# Antibody recognition of a DUF5615 domain-containing protein from Actinomycetes

Target, the DUF5615 domain-containing protein: MSAERLLLDEMFSPQLAQALHDDGFDVRAVAGDPSLAAASDVDVATWAARDGRRVLTENVRDYVPLVSALEPPLRLLLTSSRRYPRSRRNPAPLLKALTDWLGAGVDRGPIEWLP

Starting antibody Fv, heavy chain then light chain, each numbered sequentially: VH: EVKLHQSGAELVNPGASVKISCKAPGYTFTSVNSEWVKQRPGHGLEWIGEIFPTFGVTNYNEKFKDKATFTADTSSNTAYMQLSSLTSDDSAVYYCAKLFRRYWGQGTTVTVSS VL: DIELTQSPSSMYASLGERVTITCKASQDVDDDINWFQQKPGKSPKTLIYHADRLMDGVPSRFSGSGSGQDYSLIISSLEFEDMGIYYCLQDDDLPWTFGGGTKLELK

Predicted complex (target, then binder):
């Protein structure tokens, strides 16, 4: 089990975070958190960096420039819906990928792709 | 090592139904997925299907679609599989697994009398 | 359904020997191959997931390799406790399917 703590950006289902959380992973979602409601990408990234959380996002354009722009630096896990659909009707591909990623006990860089 | 606890062995008549339980210790381990596997002597392992309780989603292997029904009780960390209309071909050991097969139950032997 | 063909179906090996078990899929499974060990009277135990990722608590003498359609489980130096049946499973395309198993016995 890695010590990674994730924050799912607003495009990800809060049910995804709930399922992972209930099975012992430290995962939160913007979409299910009233304190982050209507927050900008910069605000989300700032909060995540200060809370020691890696942001899961598909939004390379908006989040990647923030990695070195913030103090402490932002950490990202990048994915795409073509590879891992976000559909609640088909949760298995994304859940499996995140479970595998979170379960691996490897050192990681500031920007990682969900393989 | 986390071990799942399955309900005990069943000896039943043809045509009956059985419901096998699979409980994780502690508060969690039922929300991502639970999977079910059948093993008969000489037939290896067969995947029956899975349930994702938080999403209300099930995936059944077509071979078992009319045989098995999955439910879950997240408040008790317990997944269930009901097998219906039992025949001798259903005599097997049934295993549950959770969190994409990271944890396995001890197996439940079902014997359908001939 | 994706068919997994394991080879050999059974084998004898000596303690300390390097053992290789193969699993060939009927189509590319994109590294979605998992390996399990089952000892007599026991449940399966997951050894390897995603082709080459070692499950926590599994001895480092076990490793996985391969890509596409061709995957292998390797035991670098066989120990007595490694006797049992080994299965591969693909979880790339529904329904998930197991290989036929490989029985590993002491020579």
């Amino acid at each position: 089990m890695s010590a990674e703590r994730l924050l799912l950006d607003e495009m990800f289902s809060p049910q995804l975070a709930q399922a992972l959380h209930d099975d012992g992973f430290d995962v939160r979602a913007v979409a299910g958190d009233p304190s982050l409601a209507a927050a900008s990408d910069v605000d989300v990234a700032t909060w995540a960096a200060r809370d020691g959380r890696r942001v899961l996002t598909e939004n390379v354009r908006d989040y990647v420039p923030l990695v070195s722009a913030l103090e402490p630096p932002l950490r990202l896990l990048l994915t795409s819906s073509r590879r891992y659909p976000r559909s609640r009707r088909n949760p298995a591909p994304l859940l499996k990928a995140l479970t595998d990623w979170l379960g691996a006990g490897v050192d990681r860089g500031p920007i990682e792709w969900l393989p | 090592e986390v071990k799942l606890h399955q309900s005990g062995a069943e000896l039943v008549n043809p045509g009956a139904s059985v419901k096998i339980s699979c409980k994780a210790p502690g508060y969690t381990f039922t929300s991502v997925n639970s999977e079910w596997v059948k093993q008969r002597p000489g037939h290896g392992l067969e995947w029956i299907g899975e349930i994702f309780p938080t999403f209300g989603v099930t995936n059944y292997n077509e071979k078992f679609k009319d045989k098995a029904t999955f439910t879950a009780d997240t408040s008790s960390n317990t997944a269930y599989m009901q097998l219906s209309s039992l025949t001798s071909d259903d005599s097997a050991v049934y295993y549950c697994a959770k969190l994409f097969r990271r944890y396995w139950g001890q197996g439940t032997t079902v014997t359908v009398s001939s | 359904d994706i068919e997994l063909t394991q080879s050999p179906s059974s084998m004898y090996a000596s303690l300390g020997e390097r053992v290789t078990i193969t699993c060939k899929a009927s189509q590319d499974v994109d590294d979605d191959i998992n390996w399990f060990q089952q000892k007599p009277g026991k449940s399966p135990k997951t050894l390897i997931y995603h082709a080459d990722r070692l499950m926590d608590g599994v001895p480092s003498r076990f490793s996985g390799s391969g890509s596409g359609q061709d995957y292998s489980l390797i035991i670098s130096s066989l120990e007595f406790e490694d006797m049992g049946i080994y299965y591969c499973l693909q979880d790339d395309d529904l329904p998930w399917t197991f290989g036929g198993g490989t029985k590993l016995e002491l020579k």

Every structure and every binding outcome described here was computed, not measured.

## The light chain's third loop

The first design makes a single swap, light D91E, in CDR-L3. In the starting antibody, light D91 lies against the target's K96, forms a salt bridge with it and adds a hydrogen bond from its own backbone. Glutamate keeps the negative charge on a longer side chain. Predicted binding is much stronger, and D91E is carried forward as the running best. E91 still touches K96 and keeps the salt bridge, though the backbone hydrogen bond is gone. Elsewhere light R53 gains contact with P115, while heavy R102 loses its salt bridge with D100. The retained charge pair fits the chemistry of K96, but these contacts do not explain so large a gain.

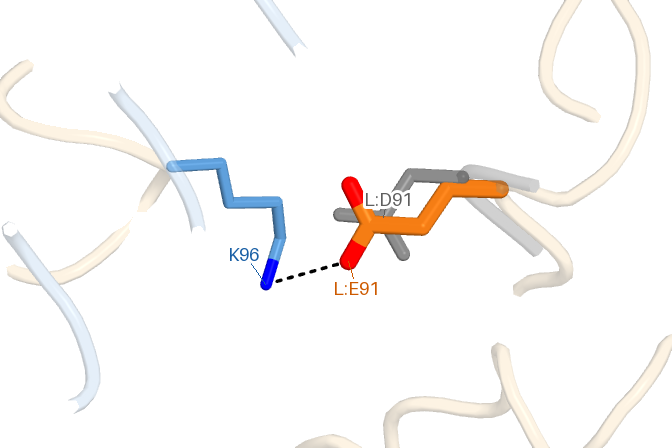
Light D91E beside the target's K96, with the old side chain in gray, the new one in orange and the target residue in blue. Dashes in these pictures mark polar contacts in a single prediction; the text goes by what most predictions agree on, which may be fewer bonds.

## The light framework, CDR-L2 and the heavy loops

The next design combines heavy V32I in CDR-H1, light Y49F in the framework and light E91D. Heavy V32 sits among A19, L20, D23 and L95, and its backbone hydrogen-bonds to D23. Light Y49 rests on D100, and light E91 pairs with K96. Predicted binding is much weaker than the running best's, which stays in place. The model finds no dependable placement for this antibody, so its new contacts cannot be read. All three swaps are conservative, and nothing in the earlier contacts shows which one matters.

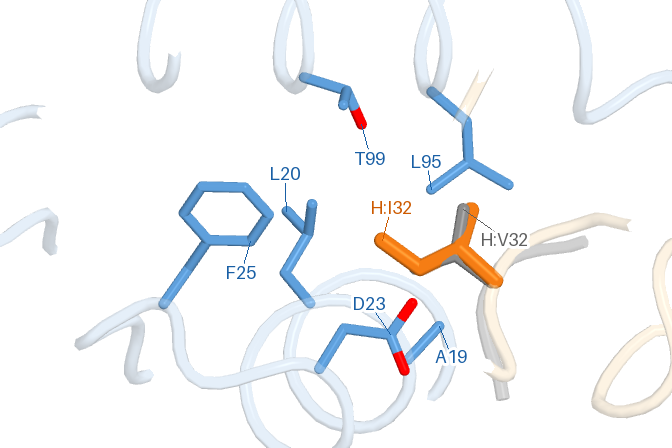
Heavy V32I, shown with the target's A19, L20, D23, F25, L95 and T99.

Heavy F100E, light Y49H and light R53T come together next. Heavy F100, in CDR-H3, lies against L95, K96 and T99; light Y49 touches D100; light R53, in CDR-L2, touches P115. The result is a much weaker predicted binding, and the running best is unchanged. Again no reliable pose emerges. One likely contributor is E100, which would set a charge against the nonpolar side chain of L95, but the three swaps cannot be separated.

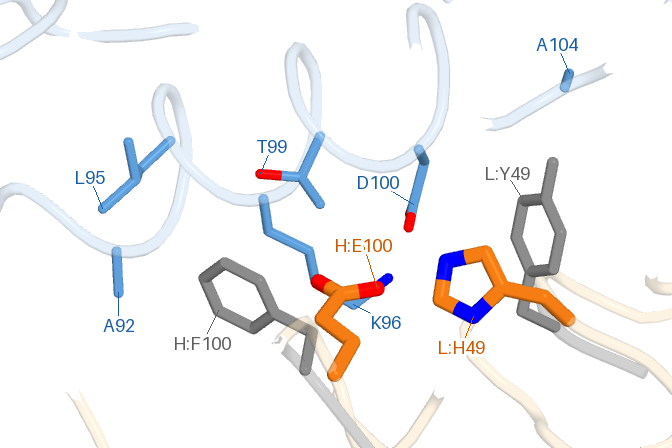
Heavy F100E and light Y49H, laid onto the earlier design's pose, near the target's A92, L95, K96, T99, D100 and A104.

Another design joins heavy R101A, light Y49F and light R53N. Heavy R101, in CDR-H3, sits close to K96, positive beside positive. Light Y49 touches D100 and light R53 touches P115. Here predicted binding is stronger, so all three swaps are carried into a new running best. The antibody shifts in its pose: F49 now touches D100 and G103, N53 meets A104, and A101 makes no lasting contact. In CDR-H1, the backbones of heavy T30 and S31 both hydrogen-bond to the backbone of D22. Removing the repulsion between R101 and K96 may help, though the gain belongs to the set.

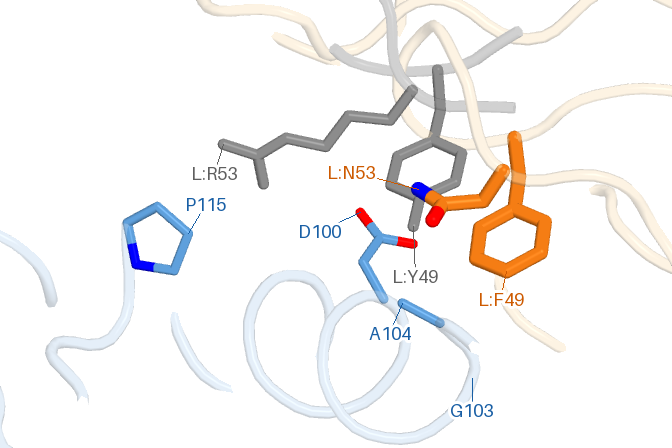
Light Y49F and light R53N, with the target's D100, G103, A104 and P115.

## CDR-H2 and its neighbors

Heavy T54Q, heavy F100E and light H50R are tried together. Heavy T54, in CDR-H2, touches Q15; heavy F100 still covers L95, K96 and T99; light H50, in CDR-L2, touches D100. Much weaker binding is predicted, and the running best stands. No trustworthy pose is found. The charge of E100 against L95 is again a plausible problem. R50 would bring a positive charge toward D100, which looks favorable on paper, but its own effect is hidden.

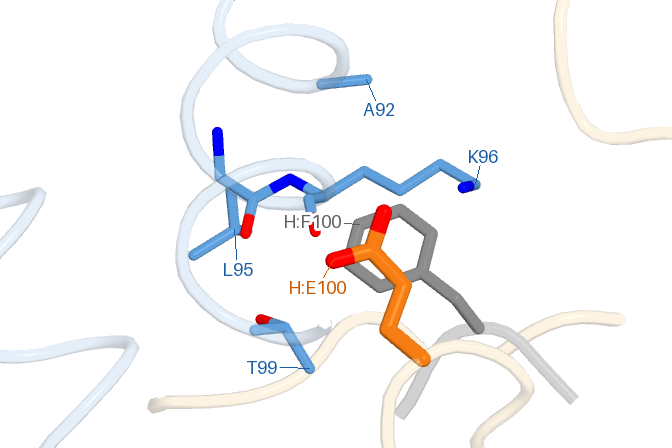
Heavy F100E, laid onto the earlier design's pose, with the target's A92, L95, K96 and T99.

The following design carries heavy T30L, heavy F55R and light D32S. Heavy T30 hydrogen-bonds to D22 through both its backbone and its side chain. Heavy F55 is broadly buried against Q15, L16, A19, R88 and P91. Light D32, in CDR-L1, forms a salt bridge with K96 while lying near the like-charged D100. The running best survives, as predicted binding is much weaker and the antibody has no settled position. R55 would probably be repelled by R88, although the other two swaps may share the cost.

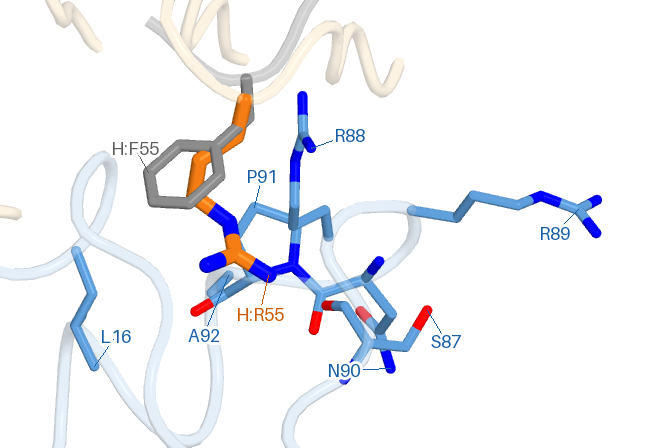
Heavy F55R, laid onto the earlier design's pose, around the target's L16, S87, R88, R89, N90, P91 and A92.

Now heavy V57T, light F49Y and light E91D are combined. Heavy V57 touches R89 and P91, light F49 touches D100 and G103, and light E91 pairs with K96. Predicted binding is much weaker, and none of the swaps is kept. This time the modelled pose is readable. T57 and D91 hold their predecessors' contacts, and Y49 even adds side-chain hydrogen bonds to the backbones of G103 and A104. Light D32 loses its contact with K96, but overall the contacts do not account for such a large drop.

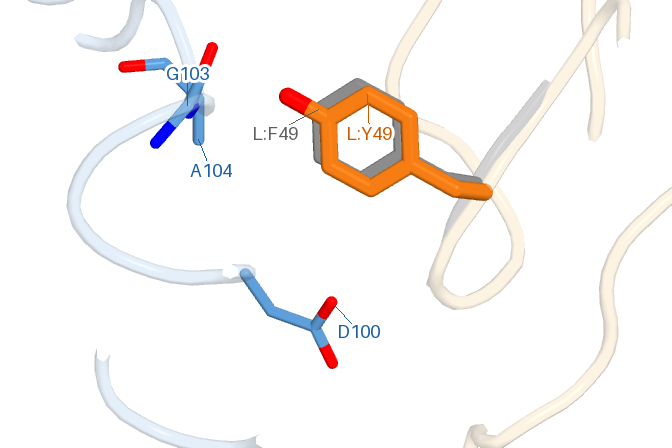
Light F49Y beside the target's D100, G103 and A104.

Heavy V32I, heavy T54L and light E91D make up the next design. In the shifted pose heavy V32 has no lasting target contact, heavy T54 touches Q15, and light E91 keeps its salt bridge with K96. Predicted binding is stronger, and the three swaps enter the running best. L54 now reaches Q18 and A19, I32 remains without a lasting contact, and D91 keeps the salt bridge. Heavy S31 also gains contact with A19 and a hydrogen bond from its backbone to D23. The larger, nonpolar L54 probably suits A19 better than threonine, but no swap is tested alone.

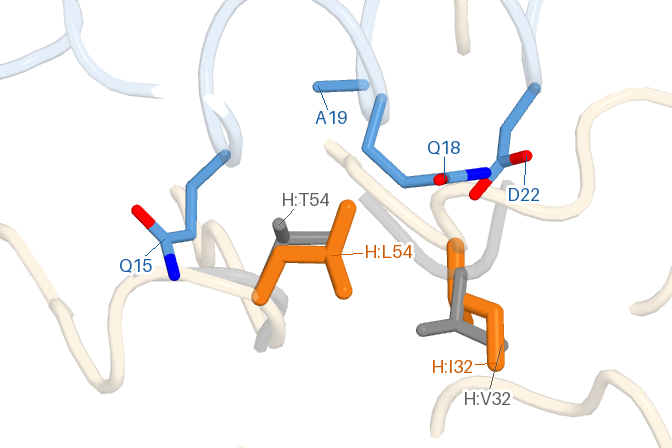
Heavy T54L and heavy V32I, with the target's Q15, Q18, A19 and D22.

## CDR-H1 and the helix-facing loops

Heavy F29L, heavy T30N and heavy L54V change three positions that face the target's helices. Heavy F29 touches D23; heavy T30 hydrogen-bonds to the backbone of D22 through both its backbone and its side chain; heavy L54 covers Q18 and A19. Predicted binding is weaker, so the running best remains. L29 keeps D23, N30 keeps only the backbone-to-backbone bond, and V54 touches Q15 and Q18 but no longer A19. Valine's smaller side chain is one likely reason, with the loss at T30 another candidate that this design cannot separate.

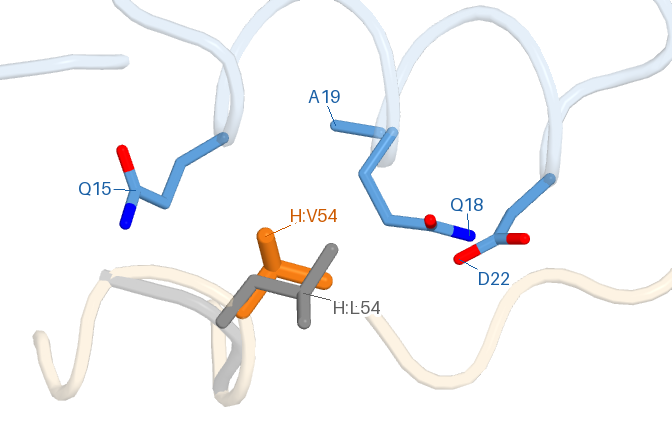
Heavy L54V, near the target's Q15, Q18, A19 and D22.

Heavy F52W, heavy F100W and light D91S follow. Heavy F52, in CDR-H2, lies on P91, A92 and L95, heavy F100 covers L95, K96 and T99, and light D91 pairs with K96. With these swaps the pose dissolves into uncertainty and predicted binding is much weaker; the running best holds. S91 has no charge to offer K96, which probably hurts. Whether the bulkier tryptophans are tolerated remains open.

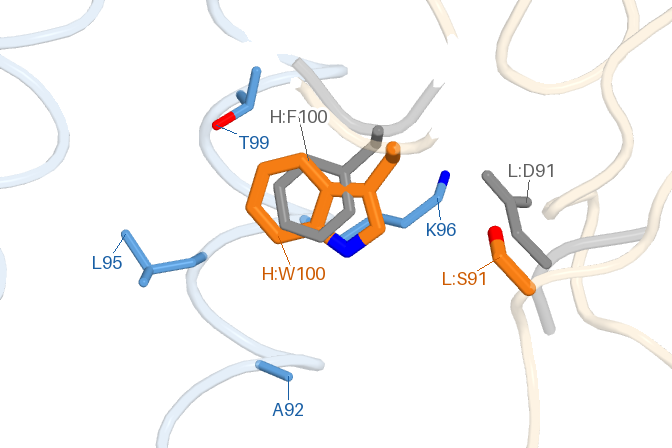
Heavy F100W and light D91S, with the target's A92, L95, K96 and T99.

Heavy N33D is then tested alone. Heavy N33, in CDR-H1, makes only light contact with A19, D23 and L95. Predicted binding is weaker, and asparagine stays. D33 has no lasting target contact, and heavy T30 loses both of its hydrogen bonds to D22, gaining one from its backbone to D23. A new negative charge near D23 is the likely cause.

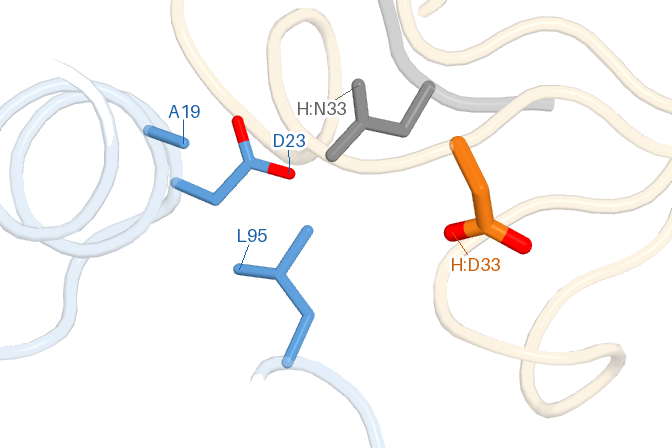
Heavy N33D beside the target's A19, D23 and L95.

In the next design, heavy L54F, heavy V57D and heavy R102Y arrive together. Heavy L54 covers Q18 and A19, and heavy V57 touches R89 and P91. Heavy R102, in CDR-H3, forms a salt bridge with D100, and its side chain hydrogen-bonds to the backbone of T99. The running best stays, since predicted binding is much weaker and no firm pose appears. Y102 cannot supply the positive charge that faces D100, a probable part of the loss, but not an isolated one.

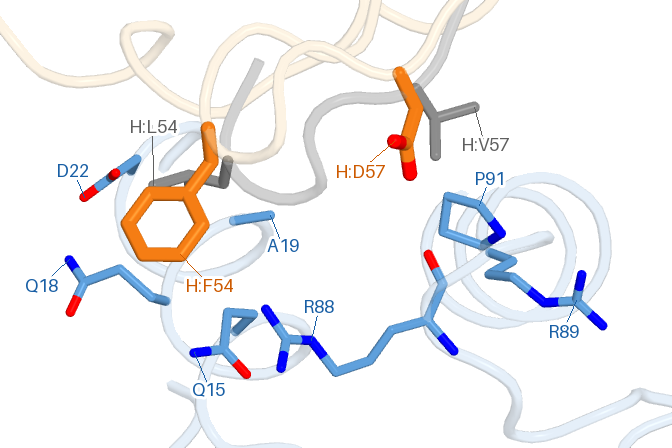
Heavy L54F and heavy V57D, laid onto the earlier design's pose, with the target's Q15, Q18, A19, D22, R88, R89 and P91.

Heavy F29N, heavy N33E and heavy F100D come next. Heavy F29 touches D23, heavy N33 brushes A19, D23 and L95, and heavy F100 covers L95, K96 and T99. Much weaker binding is predicted, with no convincing pose, and nothing is carried forward. E33 would probably be repelled by D23, much as seems likely for D33, although the other swaps may contribute.

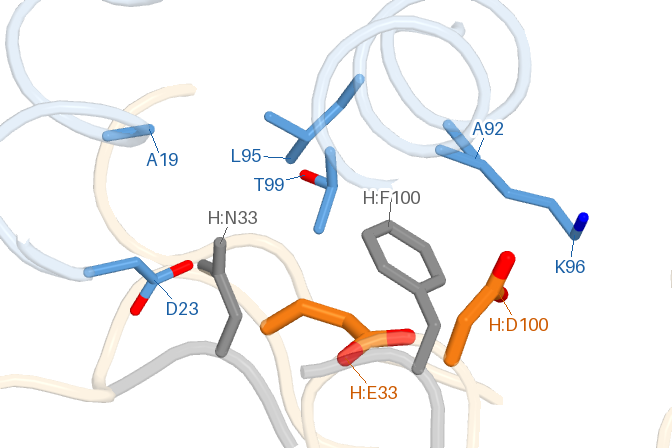
Heavy F100D and heavy N33E, near the target's A19, D23, A92, L95, K96 and T99.

Heavy F29I, heavy L54I and light N53R are joined in another design. Heavy F29 touches D23, heavy L54 covers Q18 and A19, and light N53 touches A104. Against the running best, which is retained, predicted binding is much weaker. I29 reaches M1 and D23, while I54 touches Q15 and Q18 and gives up A19. R53 keeps A104 but comes close to R108, where repulsion between like charges is a likely penalty. The set leaves each swap's share unknown.

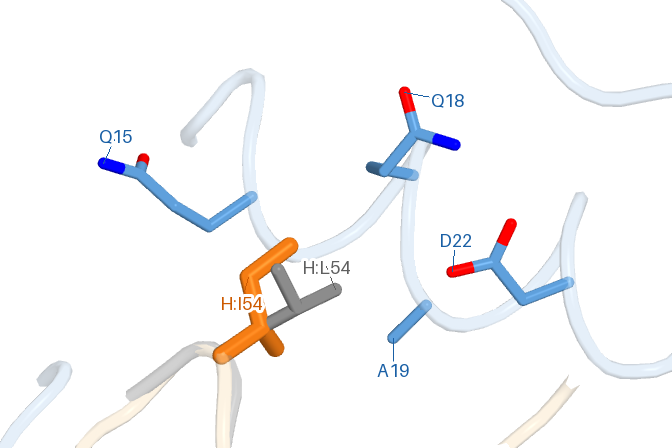
Heavy L54I, with the target's Q15, Q18, A19 and D22.

## The light chain around K96 and D100

Light F49L is a single swap in the framework. Light F49 rests against D100 and G103. Predicted binding is much weaker, so phenylalanine stays in the running best. L49 makes no lasting target contact, and contacts fade elsewhere too, including heavy S31 with A19 and heavy R102 with T99. Leucine lacks the flat aromatic ring, which probably matters here.

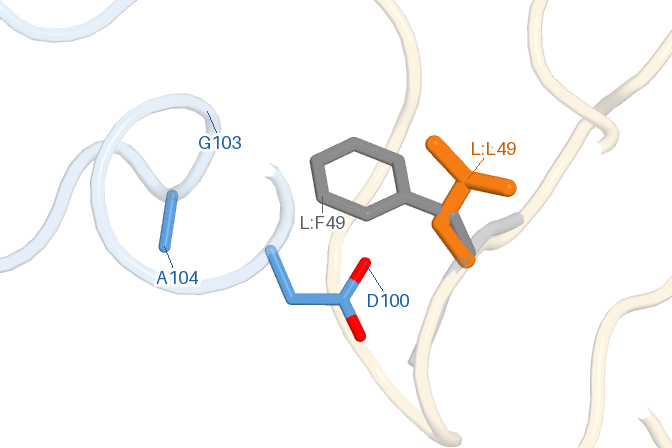
Light F49L beside the target's D100, G103 and A104.

Light D91Y, also alone, replaces the acid that touches K96 and forms a salt bridge with it. Predicted binding is much weaker, and D91 is retained. Y91 still touches K96 and hydrogen-bonds to it through its backbone, and its side chain adds a hydrogen bond to D100. These gains evidently do not make up for the lost charge pair with K96, the most likely reason for the drop.

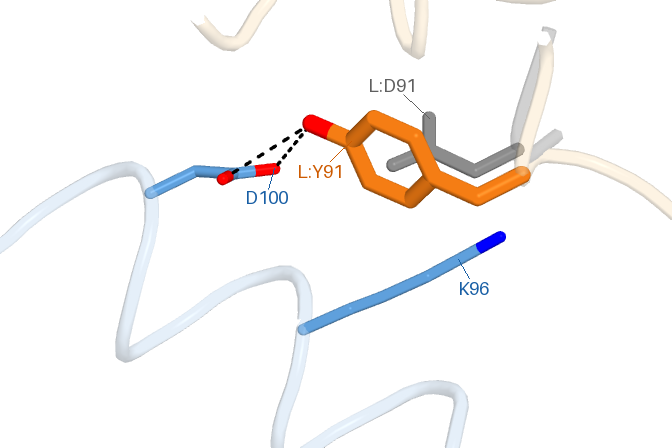
Light D91Y, with the target's K96 and D100.

## The final complex

The overall best is the running best formed with heavy V32I, heavy T54L and light E91D. Relative to the start it carries heavy V32I, T54L and R101A and light Y49F and R53N, with light 91 back to aspartate. Its predicted binding is much stronger than the starting antibody's.

Final design, heavy chain then light chain: VH: EVKLHQSGAELVNPGASVKISCKAPGYTFTSINSEWVKQRPGHGLEWIGEIFPLFGVTNYNEKFKDKATFTADTSSNTAYMQLSSLTSDDSAVYYCAKLFARYWGQGTTVTVSS VL: DIELTQSPSSMYASLGERVTITCKASQDVDDDINWFQQKPGKSPKTLIFHADNLMDGVPSRFSGSGSGQDYSLIISSLEFEDMGIYYCLQDDDLPWTFGGGTKLELK

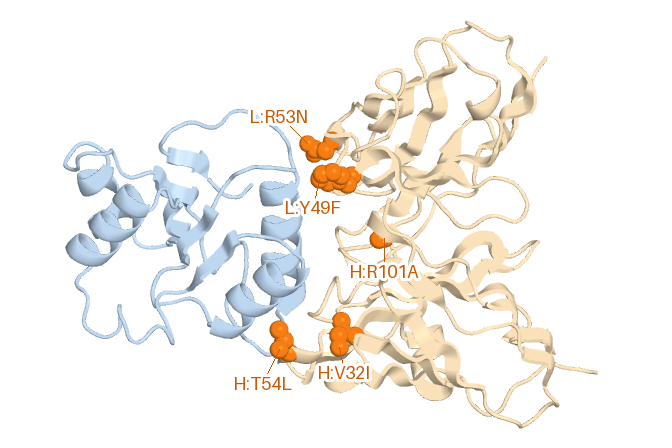
The whole final complex, with the target in pale blue, the binder in pale orange and the side chains that differ from the start as orange spheres.

## What this target wants from a binder

The predictions favor an acid at light 91, facing K96. Tyrosine alone costs much, and serine fails within a set. The choice between aspartate and glutamate is unsettled: glutamate helps at the start, yet aspartate returns in the final design. Light 49 calls for an aromatic ring against D100 and G103. Leucine alone is poor, while phenylalanine's advantage over tyrosine is suggested only by combined swaps.

On the heavy chain, F52, F55 and F100 form a nonpolar surface over P91, L95 and their neighbors. Charged replacements at 55 and 100 appear only in failing sets, as do the tryptophans at 52 and 100, so caution is advised without certainty. Position 54 seems to suit leucine, which reaches A19; glutamine, valine, isoleucine and phenylalanine all appear in weaker sets. Heavy R102 offers a positive charge to D100, and its one replacement also comes in a losing set.

Near D22 and D23, the predictions favor keeping the hydrogen bonds of heavy T30 and S31 and avoiding an acid at heavy 33, where aspartate alone weakens predicted binding. Extra positive charge near K96 or R108 is also best avoided, though that advice rests on combined swaps.